Antibody Fv variants against an XRE family transcriptional regulator

Target, an XRE family transcriptional regulator from Bacillota (residues written without a prefix): MSSTNYDTAKIKLERARQGKSIVQLAEEANLSPKTVIRIEHNKVIPRPQTVGKIAAALGKDIEEFIILETD

Starting Fv (heavy chain H: and light chain L:, each numbered sequentially): VH: QVELVQSGAEVKKPGESLKISCKGSGYTFTSNSIGWVRQAPGKGLEWMGIIKPSRGTTRYSPSFQGQVTISADKSISTAYLQWSSLKASDTAMYYCAREAEGLFVGWYDYWGQGTLVTVSS VL: DIALTQPASVSGSPGQSITISCTGTSSDIGIFDFVSWYQQHPGKAPKLMIYEVDRRPSGVSNRFSGSKSGNTASLTISGLQAEDEADYYCSSARIREKITVFGGGTKLTVL

Predicted starting complex, target first:
């Protein structure tokens, strides 16, 4: 159960802007490619550390991908 | 084995400077941030601030901004907490702690043994 | 800053379950999953018991569990044992301010 909303479209866009495949991002974030796919397609509500690892691999901080005060 | 080893206890007088250390081992030091936590005698935990050693980036609690300096020397896997002029109210146990990977203000998975700083005249 | 409210003390008998509460704001607890819990025995460093509201680090007994409802996080210790007697702190991140906050701490006594 998680109440945190993540902007998964922004994650996908930033990965694409950096020219990274899902496999490349997953490797750099130390995650499975399936995890990244599920997050980008809104199939799972990710945990904070999972988003944090993705953000770090994209050179960003986790708060850039958190939706604040809105749904 | 992840380990954070802190410098030894200090007994100081008001107005003196002090720099205490926290050496990390058993992991890639630049992979994780290091936070500093104060615990005054008989009191609770207070977050002081954090450093990301890879970039040297720091954040401070508003209560400690301007009161201490947090730094790191990644070549020797060591973080520091430093005062330019100690006060009696700085008497406390000081812990360093490693933040979980992928975060920059999250939770702390490993802690140092603490450094007791006593400031009295 | 102390932004998270915990009871000063709780007690229980061996074998019972107890719950320690941690109340903050929606931005401390309600919206975000950054709640962690630390155990501290006298004279020792804190130890991480729970992270991400309800996750246990490797090596932490499954007698320790976490949850949240609204703006209140809870640490539950089942099968209470004498060595569980310690101080317990909750913690969360204030994401907008990029800082960590701790609760005031709860002393658990095992009777």
């Amino acid at each position: 159960m998680s109440s945190t909303n993540y902007d998964t479209a922004k994650i996908k866009l930033e990965r694409a802007r950096q020219g990274k495949s899902i496999v490349q991002l997953a490797e750099e974030a130390n995650l499975s490619p399936k995890t990244v796919i599920r997050i980008e397609h809104n199939k799972v509500i990710p945990r904070p550390q999972t988003v944090g690892k993705i953000a770090a691999a994209l050179g960003k901080d986790i708060e850039e991908f958190i939706i604040l005060e809105t749904d | 084995q992840v380990e954070l080893v802190q410098s030894g206890a200090e007994v100081k007088k008001p107005g003196e400077s002090l720099k205490i250390s926290c050496k990390g081992s058993g992991y890639t030091f630049t992979s994780n941030s290091i936070g500093w936590v104060r615990q005054a005698p008989g009191k609770g935990l207070e977050w002081m601030g954090i450093i990301k050693p890879s970039r040297g980036t720091t954040r401070y609690s508003p209560s400690f901004q301007g009161q201490v300096t947090i730094s790191a020397d990644k070549s020797i896997s060591t973080a520091y907490l430093q005062w330019s002029s100690l006060k009696a109210s700085d008497t406390a146990m000081y812990y360093c702690a490693r933040e979980a990977e992928g975060l920059f203000v999250g939770w702390y998975d490993y802690w140092g043994q603490g450094t007791l700083v006593t400031v009295s005249s | 800053d102390i932004a998270l409210t915990q009871p000063a003390s709780v007690s229980g008998s061996p074998g019972q379950s107890i719950t320690i509460s941690c109340t903050g704001t929606s931005s401390d607890i309600g919206i975000f999953d950054f709640v962690s819990w630390y155990q501290q025995h006298p004279g020792k460093a804190p130890k991480l018991m729970i992270y991400e509201v309800d996750r246990r680090p490797s090596g932490v007994s499954n007698r320790f569990s976490g949850s949240k409802s609204g703006n209140t996080a809870s640490l539950t210790i089942s099968g209470l044992q004498a060595e569980d007697e310690a101080d317990y702190y909750c913690s969360s991140a204030r994401i907008r301010e990029k800082i960590t906050v701790f609760g005031g701490g709860t002393k658990l006594t095992v009777l």

Every structure and every effect on binding below comes from computational prediction, not from measurement.

Variant 1. H:A100S in CDR-H3 and L:D33T in CDR-L1 are together computed to be strongly unfavorable. In the parent, here the starting design, H:A100 only grazes target Q49, while L:D33 rests against S2 and P48 and hydrogen-bonds through its backbone to T4. The variant has no reliable placement on the target. L:D33 has more contacts to lose, but the two mutations are not tested apart. The parent stays.

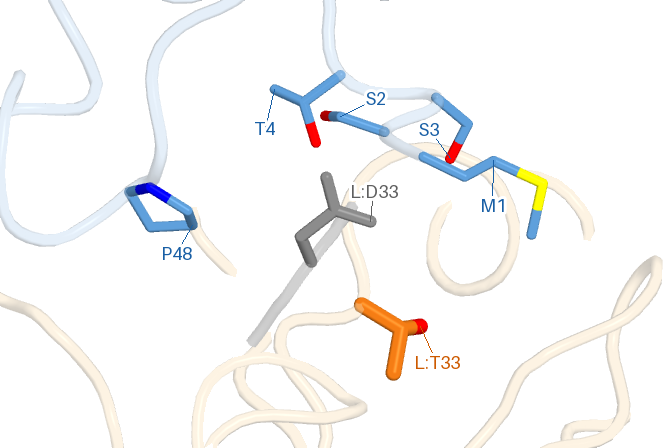
L:D33T overlaid on the parent's pose, with the old side chain in gray, the new one in orange, and target residues including S2, T4 and P48 in blue. These views use one predicted model apiece and draw its polar contacts as dashes; the discussion ignores those that don't recur across predictions.

Variant 2. With H:L103S in CDR-H3, predicted affinity increases greatly. The leucine lies against target Q49. The serine instead sits against A56, forms backbone-to-backbone hydrogen bonds with G52 and I62, and hydrogen-bonds to D61 and the backbone of K60. Elsewhere, H:F104 meets D61 and L:F32 meets N5, while L:D33 loses its backbone bond to T4. A small polar residue probably lets the loop approach closely enough to pair with the target's main chain. This variant becomes the parent.

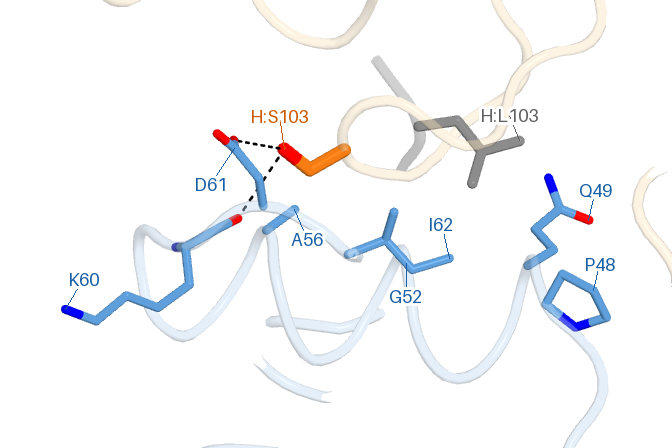
H:L103S with target Q49, G52, A56, K60, D61 and I62.

Variant 3. The Fv carrying H:R55N in CDR-H2 and L:K98R in CDR-L3 is predicted to bind more tightly. H:R55 hydrogen-bonds to the backbone of target G59, whereas the asparagine has no lasting contact. L:K98 only lies against E63 in the parent, and the arginine adds a salt bridge to that contact. The bridge may outweigh the lost hydrogen bond, though either mutation could account for the gain. Both are carried forward.

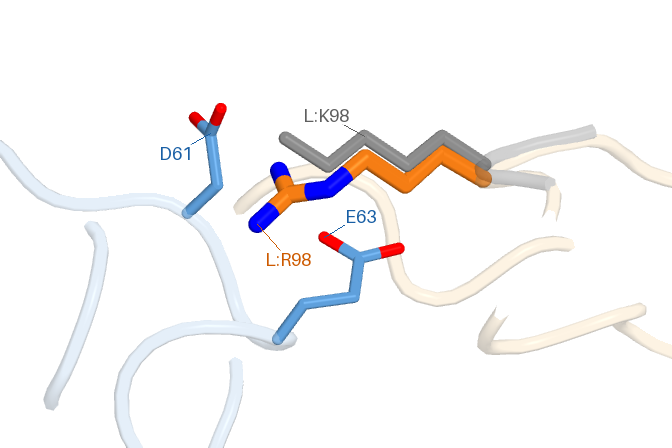
L:K98R beside target D61 and E63.

Variant 4. Combining L:F32K, L:F34M and L:R98M gives what is expected to be a much weaker binder. In the parent's CDR-L1, L:F32 covers target N5, I66 and L68, and L:F34 covers P48, I62 and I66. L:R98 pairs with E63. No dependable complex emerges for the variant. Stripping both rings from a largely hydrophobic surface is a plausible cause, as is removing the charge opposite E63. None of the mutations is kept.

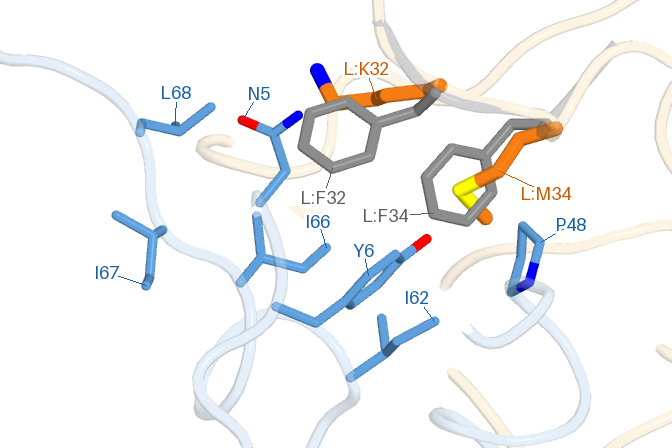
L:F32K and L:F34M overlaid on the parent's pose, with target N5, P48, I62, I66 and L68.

Variant 5. For L:F32Y with L:R98Y, predicted affinity decreases sharply. The first mutation adds a hydroxyl to the ring that lies on target N5, I66 and L68. The second replaces the salt-bridge partner of E63 with a bulky neutral ring. The modelled binding mode is too uncertain to show what either tyrosine does, and the loss cannot be assigned to one of them. The parent is unchanged.

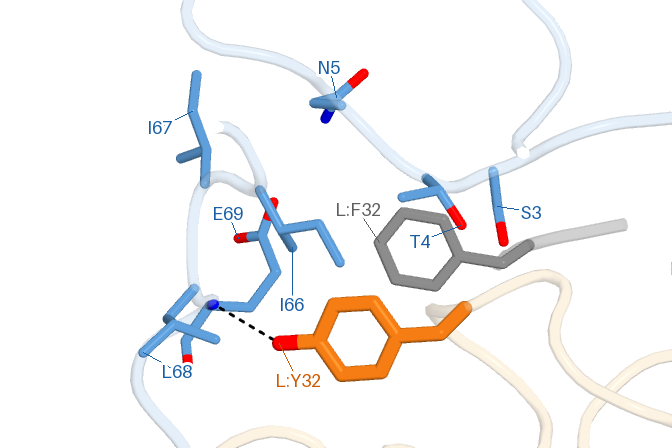
L:F32Y near target N5, I66, L68 and E69.

Variant 6. H:E101L, a single mutation in CDR-H3, is computed to be highly unfavorable. The glutamate touches target K53 and hydrogen-bonds through its backbone to Q49, while the leucine simply rests on Q49 and G52. Nearby, H:S103 comes to lie against D61 but loses its hydrogen bonds to G52, K60 and D61. The leucine seems to shift the loop, trading polar bonds for nonpolar contact, and it also removes a negative charge near K53. H:E101 stays.

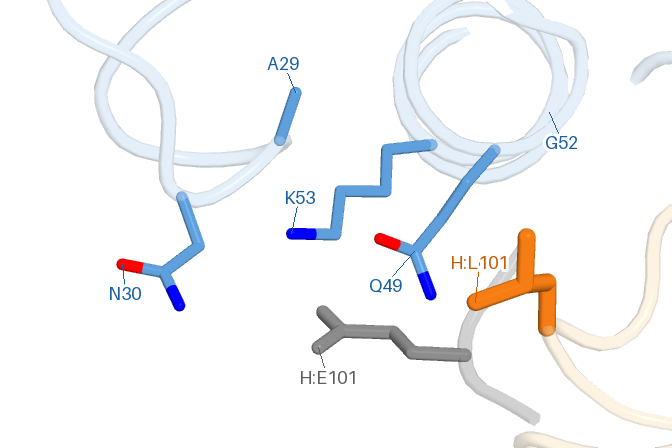
H:E101L with target Q49, G52 and K53.

Variant 7. With L:R55K in CDR-L2, the Fv is predicted to bind far more weakly. L:R55 lies against target R47 even though both are positively charged, and the lysine variant cannot be placed on the target with confidence. Positive charge alone is evidently not enough here. The flat guanidinium groups of two arginines can stack in a way lysine cannot copy, which is one possible explanation. The mutation is dropped.

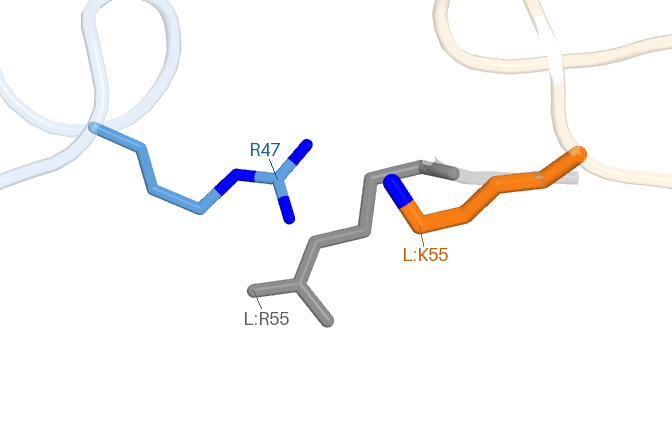
L:R55K opposite target R47.

Variant 8. H:R59T in CDR-H2 and H:F104L in CDR-H3 together bring a large decrease in predicted affinity. In the parent, H:R59 forms salt bridges with target D61 and E63, and H:F104 leans on D61. The variant yields no trustworthy pose. Threonine is too short to span those acids and has no charge to offer them, while leucine lacks the broad face of the ring, so either change may contribute. Neither is retained.

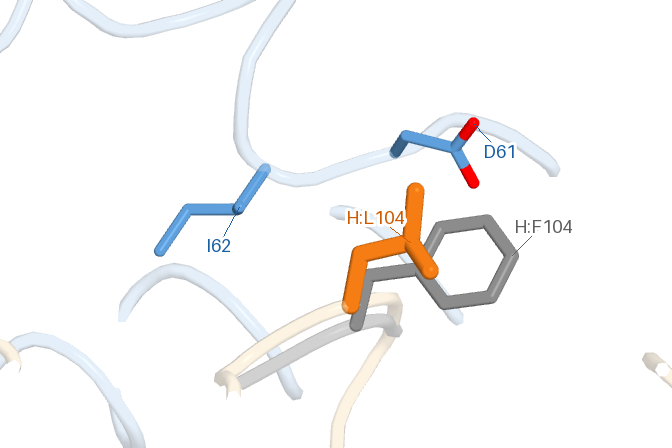
H:F104L next to target D61 and I62.

Variant 9. The combination of L:I31N, L:F32Y and L:R98K is expected to be a stronger binder. L:I31 touches target N5, whereas the asparagine touches E69. At L:32, the tyrosine keeps I66, gives up N5 and L68, and both contacts E69 and hydrogen-bonds to its backbone. L:K98 only brushes E63, without the arginine's salt bridge. CDR-H3 adjusts too: H:E101 settles against Q49 and G52 and bonds to Q49 by its side chain instead of its backbone, while H:S103 loses its backbone pairing with G52 and its bond to K60. The new hold on E69 may explain the gain, though no mutation is isolated. Since L:F32Y is tolerated here, the loss in variant 5 may reflect L:R98Y or the different neighbor at L:31. This variant becomes the parent.

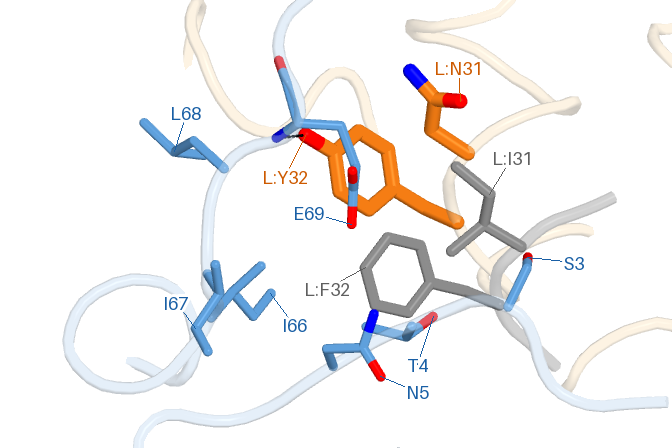
L:I31N and L:F32Y with target N5, I66, L68 and E69.

Variant 10. L:N31R is computed to be unfavorable. The asparagine rests against target E69. The arginine hydrogen-bonds to the backbone of E69 and, through its own backbone, to S3 and T4, while L:K98 regains contact with E63. However, L:Y32 lets go of E69 and L:D33 loses a hydrogen bond to S3. The long side chain appears to win its bonds at the expense of its neighbors. L:N31 is kept.

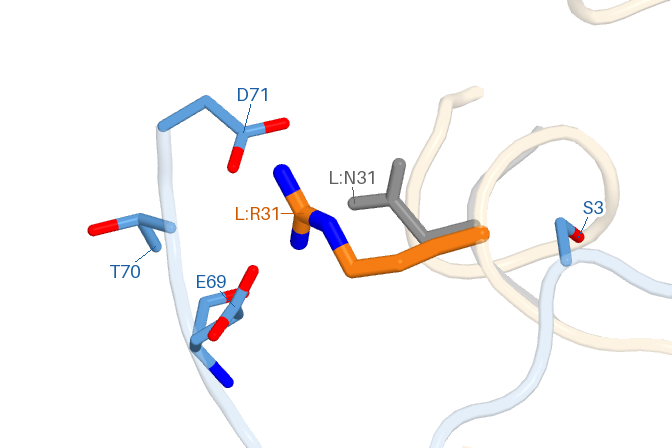
L:N31R among target S3, E69, T70 and D71.

Variant 11. Predicted affinity decreases steeply with L:R55I. Isoleucine still touches target R47 and removes the close approach of two positive charges, so the contacts do not explain the result. Taken with variant 7, it suggests that something particular to arginine, perhaps its shape, matters at L:55. The parent stands.

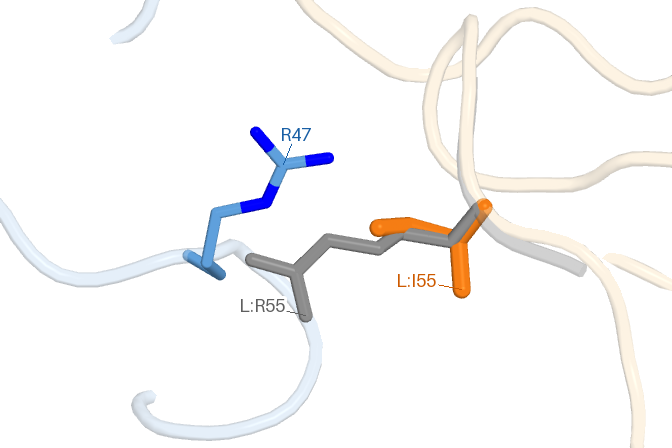
L:R55I beside target R47.

Variant 12. An Fv with H:G102R, L:Y32I and L:R96L is predicted to bind much more weakly. In the parent, H:G102 just reaches target A56, L:Y32 lies on I66 and E69, and L:R96 in CDR-L3 lies on L68. Both light-chain residues hydrogen-bond to the backbone of E69. The variant's position on the target is unresolved. Aliphatic side chains cannot supply those bonds, and arginine in place of glycine could crowd CDR-H3, but these effects cannot be separated. All three mutations are discarded.

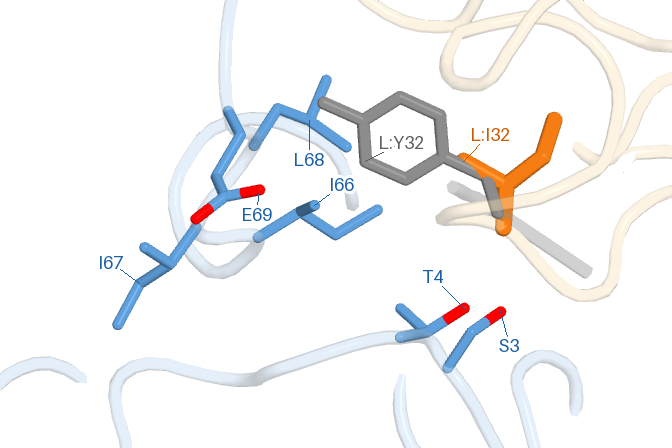
L:Y32I with target I66, L68 and E69.

Variant 13. Pairing H:R59K with H:S103R is computed to be very unfavorable. Despite its positive charge, the lysine makes no stable contact where H:R59 bridges target D61 and E63. H:S103 nestles among G52, A55, A56 and D61 and bonds to the backbones of G52 and I62, whereas the arginine touches only A56. H:E101 also loses its hold on Q49 and G52, and new contacts of L:D33 with P48 and L:K98 with E63 do not compensate. The result fits a preference for a small residue at H:103, although the lost salt bridges could matter as much. The parent remains.

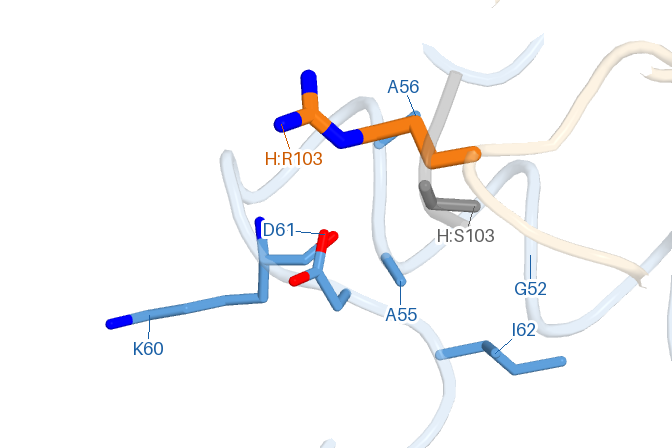
H:S103R with target G52, A55, A56, D61 and I62.

Variant 14. With L:E52D, L:D54G and L:R55S, all in CDR-L2, the Fv is expected to be a far weaker binder. The parent surrounds target R47 with salt bridges from L:E52 and L:D54 and contact from L:R55. L:E52 also touches P48 and Q49 and hydrogen-bonds to the backbone of Q49. No convincing arrangement is found for the variant. Shortening all three residues and removing an acid probably dismantles the site around R47, with each mutation's share unknown. None is carried forward.

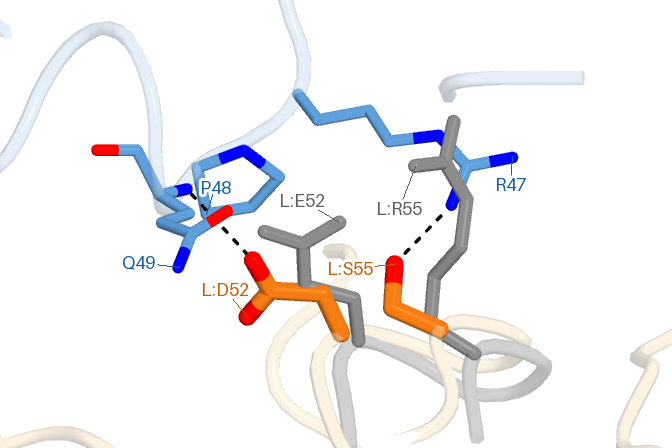
L:E52D and L:R55S near target R47, P48 and Q49.

Variant 15. When H:N55R, H:E101F and H:W107Y are combined, predicted affinity decreases greatly. Neither residue at H:55 keeps a contact with the target. The phenylalanine at H:101 lies against target P48, Q49, G52 and I62, but lacks the glutamate's hydrogen bond to Q49 and its contact with K53. H:W107 covers P48 and Q49, while the tyrosine hardly reaches Q49. H:K52 gains contact with D61, but H:R59 loses its salt bridges and H:S103 its bond to G52. As in variant 6, a hydrophobic residue at H:101 may disturb the surrounding polar bonds, though the smaller ring at H:107 could also contribute. The parent is retained.

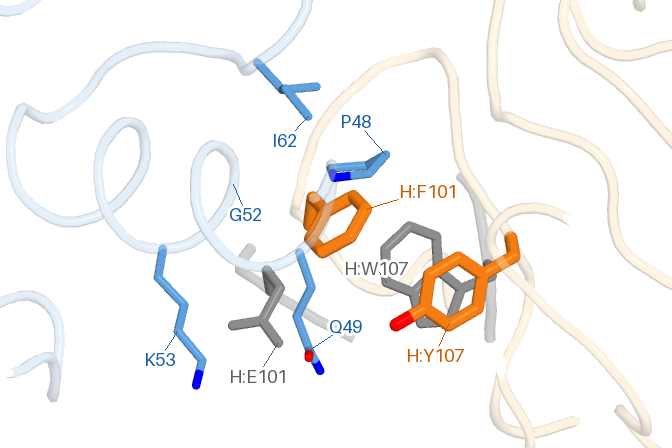
H:E101F and H:W107Y with target P48, Q49, G52, K53 and I62.

The best design overall is variant 9, which has a confidently modelled interface and is predicted to bind much more tightly than the starting Fv. It carries H:R55N, H:L103S, L:I31N and L:F32Y, with L:98 back at its original lysine.

Final sequence: VH: QVELVQSGAEVKKPGESLKISCKGSGYTFTSNSIGWVRQAPGKGLEWMGIIKPSNGTTRYSPSFQGQVTISADKSISTAYLQWSSLKASDTAMYYCAREAEGSFVGWYDYWGQGTLVTVSS VL: DIALTQPASVSGSPGQSITISCTGTSSDIGNYDFVSWYQQHPGKAPKLMIYEVDRRPSGVSNRFSGSKSGNTASLTISGLQAEDEADYYCSSARIREKITVFGGGTKLTVL

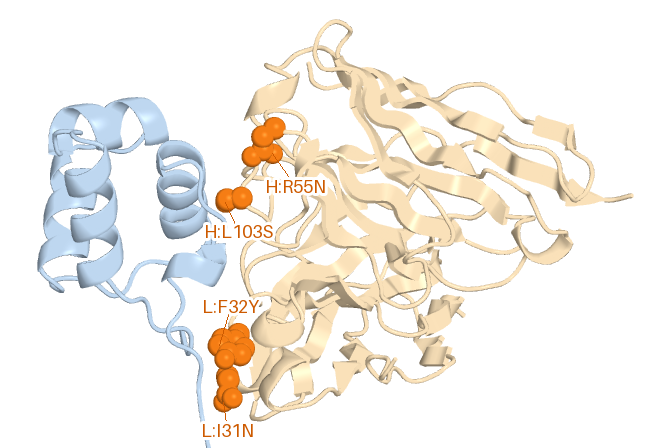
The whole final complex, with the target in pale blue, the Fv in pale orange, and the side chains that differ from the start as orange spheres.

In the heavy chain, the predictions favor a CDR-H3 that fits closely and forms hydrogen bonds. The clearest preferences, each backed by a single mutation, are a small polar serine at H:103 against the backbones of target G52 and I62, and glutamate at H:101 beside Q49 and K53. H:W107 supplies a large ring over P48 and Q49, H:K52 pairs with D61, and H:R59 bridges D61 and E63, although these roles rest only on modelled contacts or combined mutations.

In the light chain, the predictions favor arginine at L:55 beside target R47, despite the like charges. Less directly, they favor acids at L:52 and L:54 for the same arginine, aromatic rings at L:32 and L:34 over the surface formed by P48, I62 and I66, and aspartate at L:33 along S2 to T4. L:Y32 and L:R96 provide hydrogen bonds to the backbone of E69, with asparagine preferred to arginine at L:31.

The predictions argue against bulk at H:103, hydrophobic residues at H:101, and assuming that lysine can stand in for arginine at L:55 or H:59. They also disfavor mutations that add contacts of their own while costing neighboring residues their hydrogen bonds, as H:E101L and L:N31R do.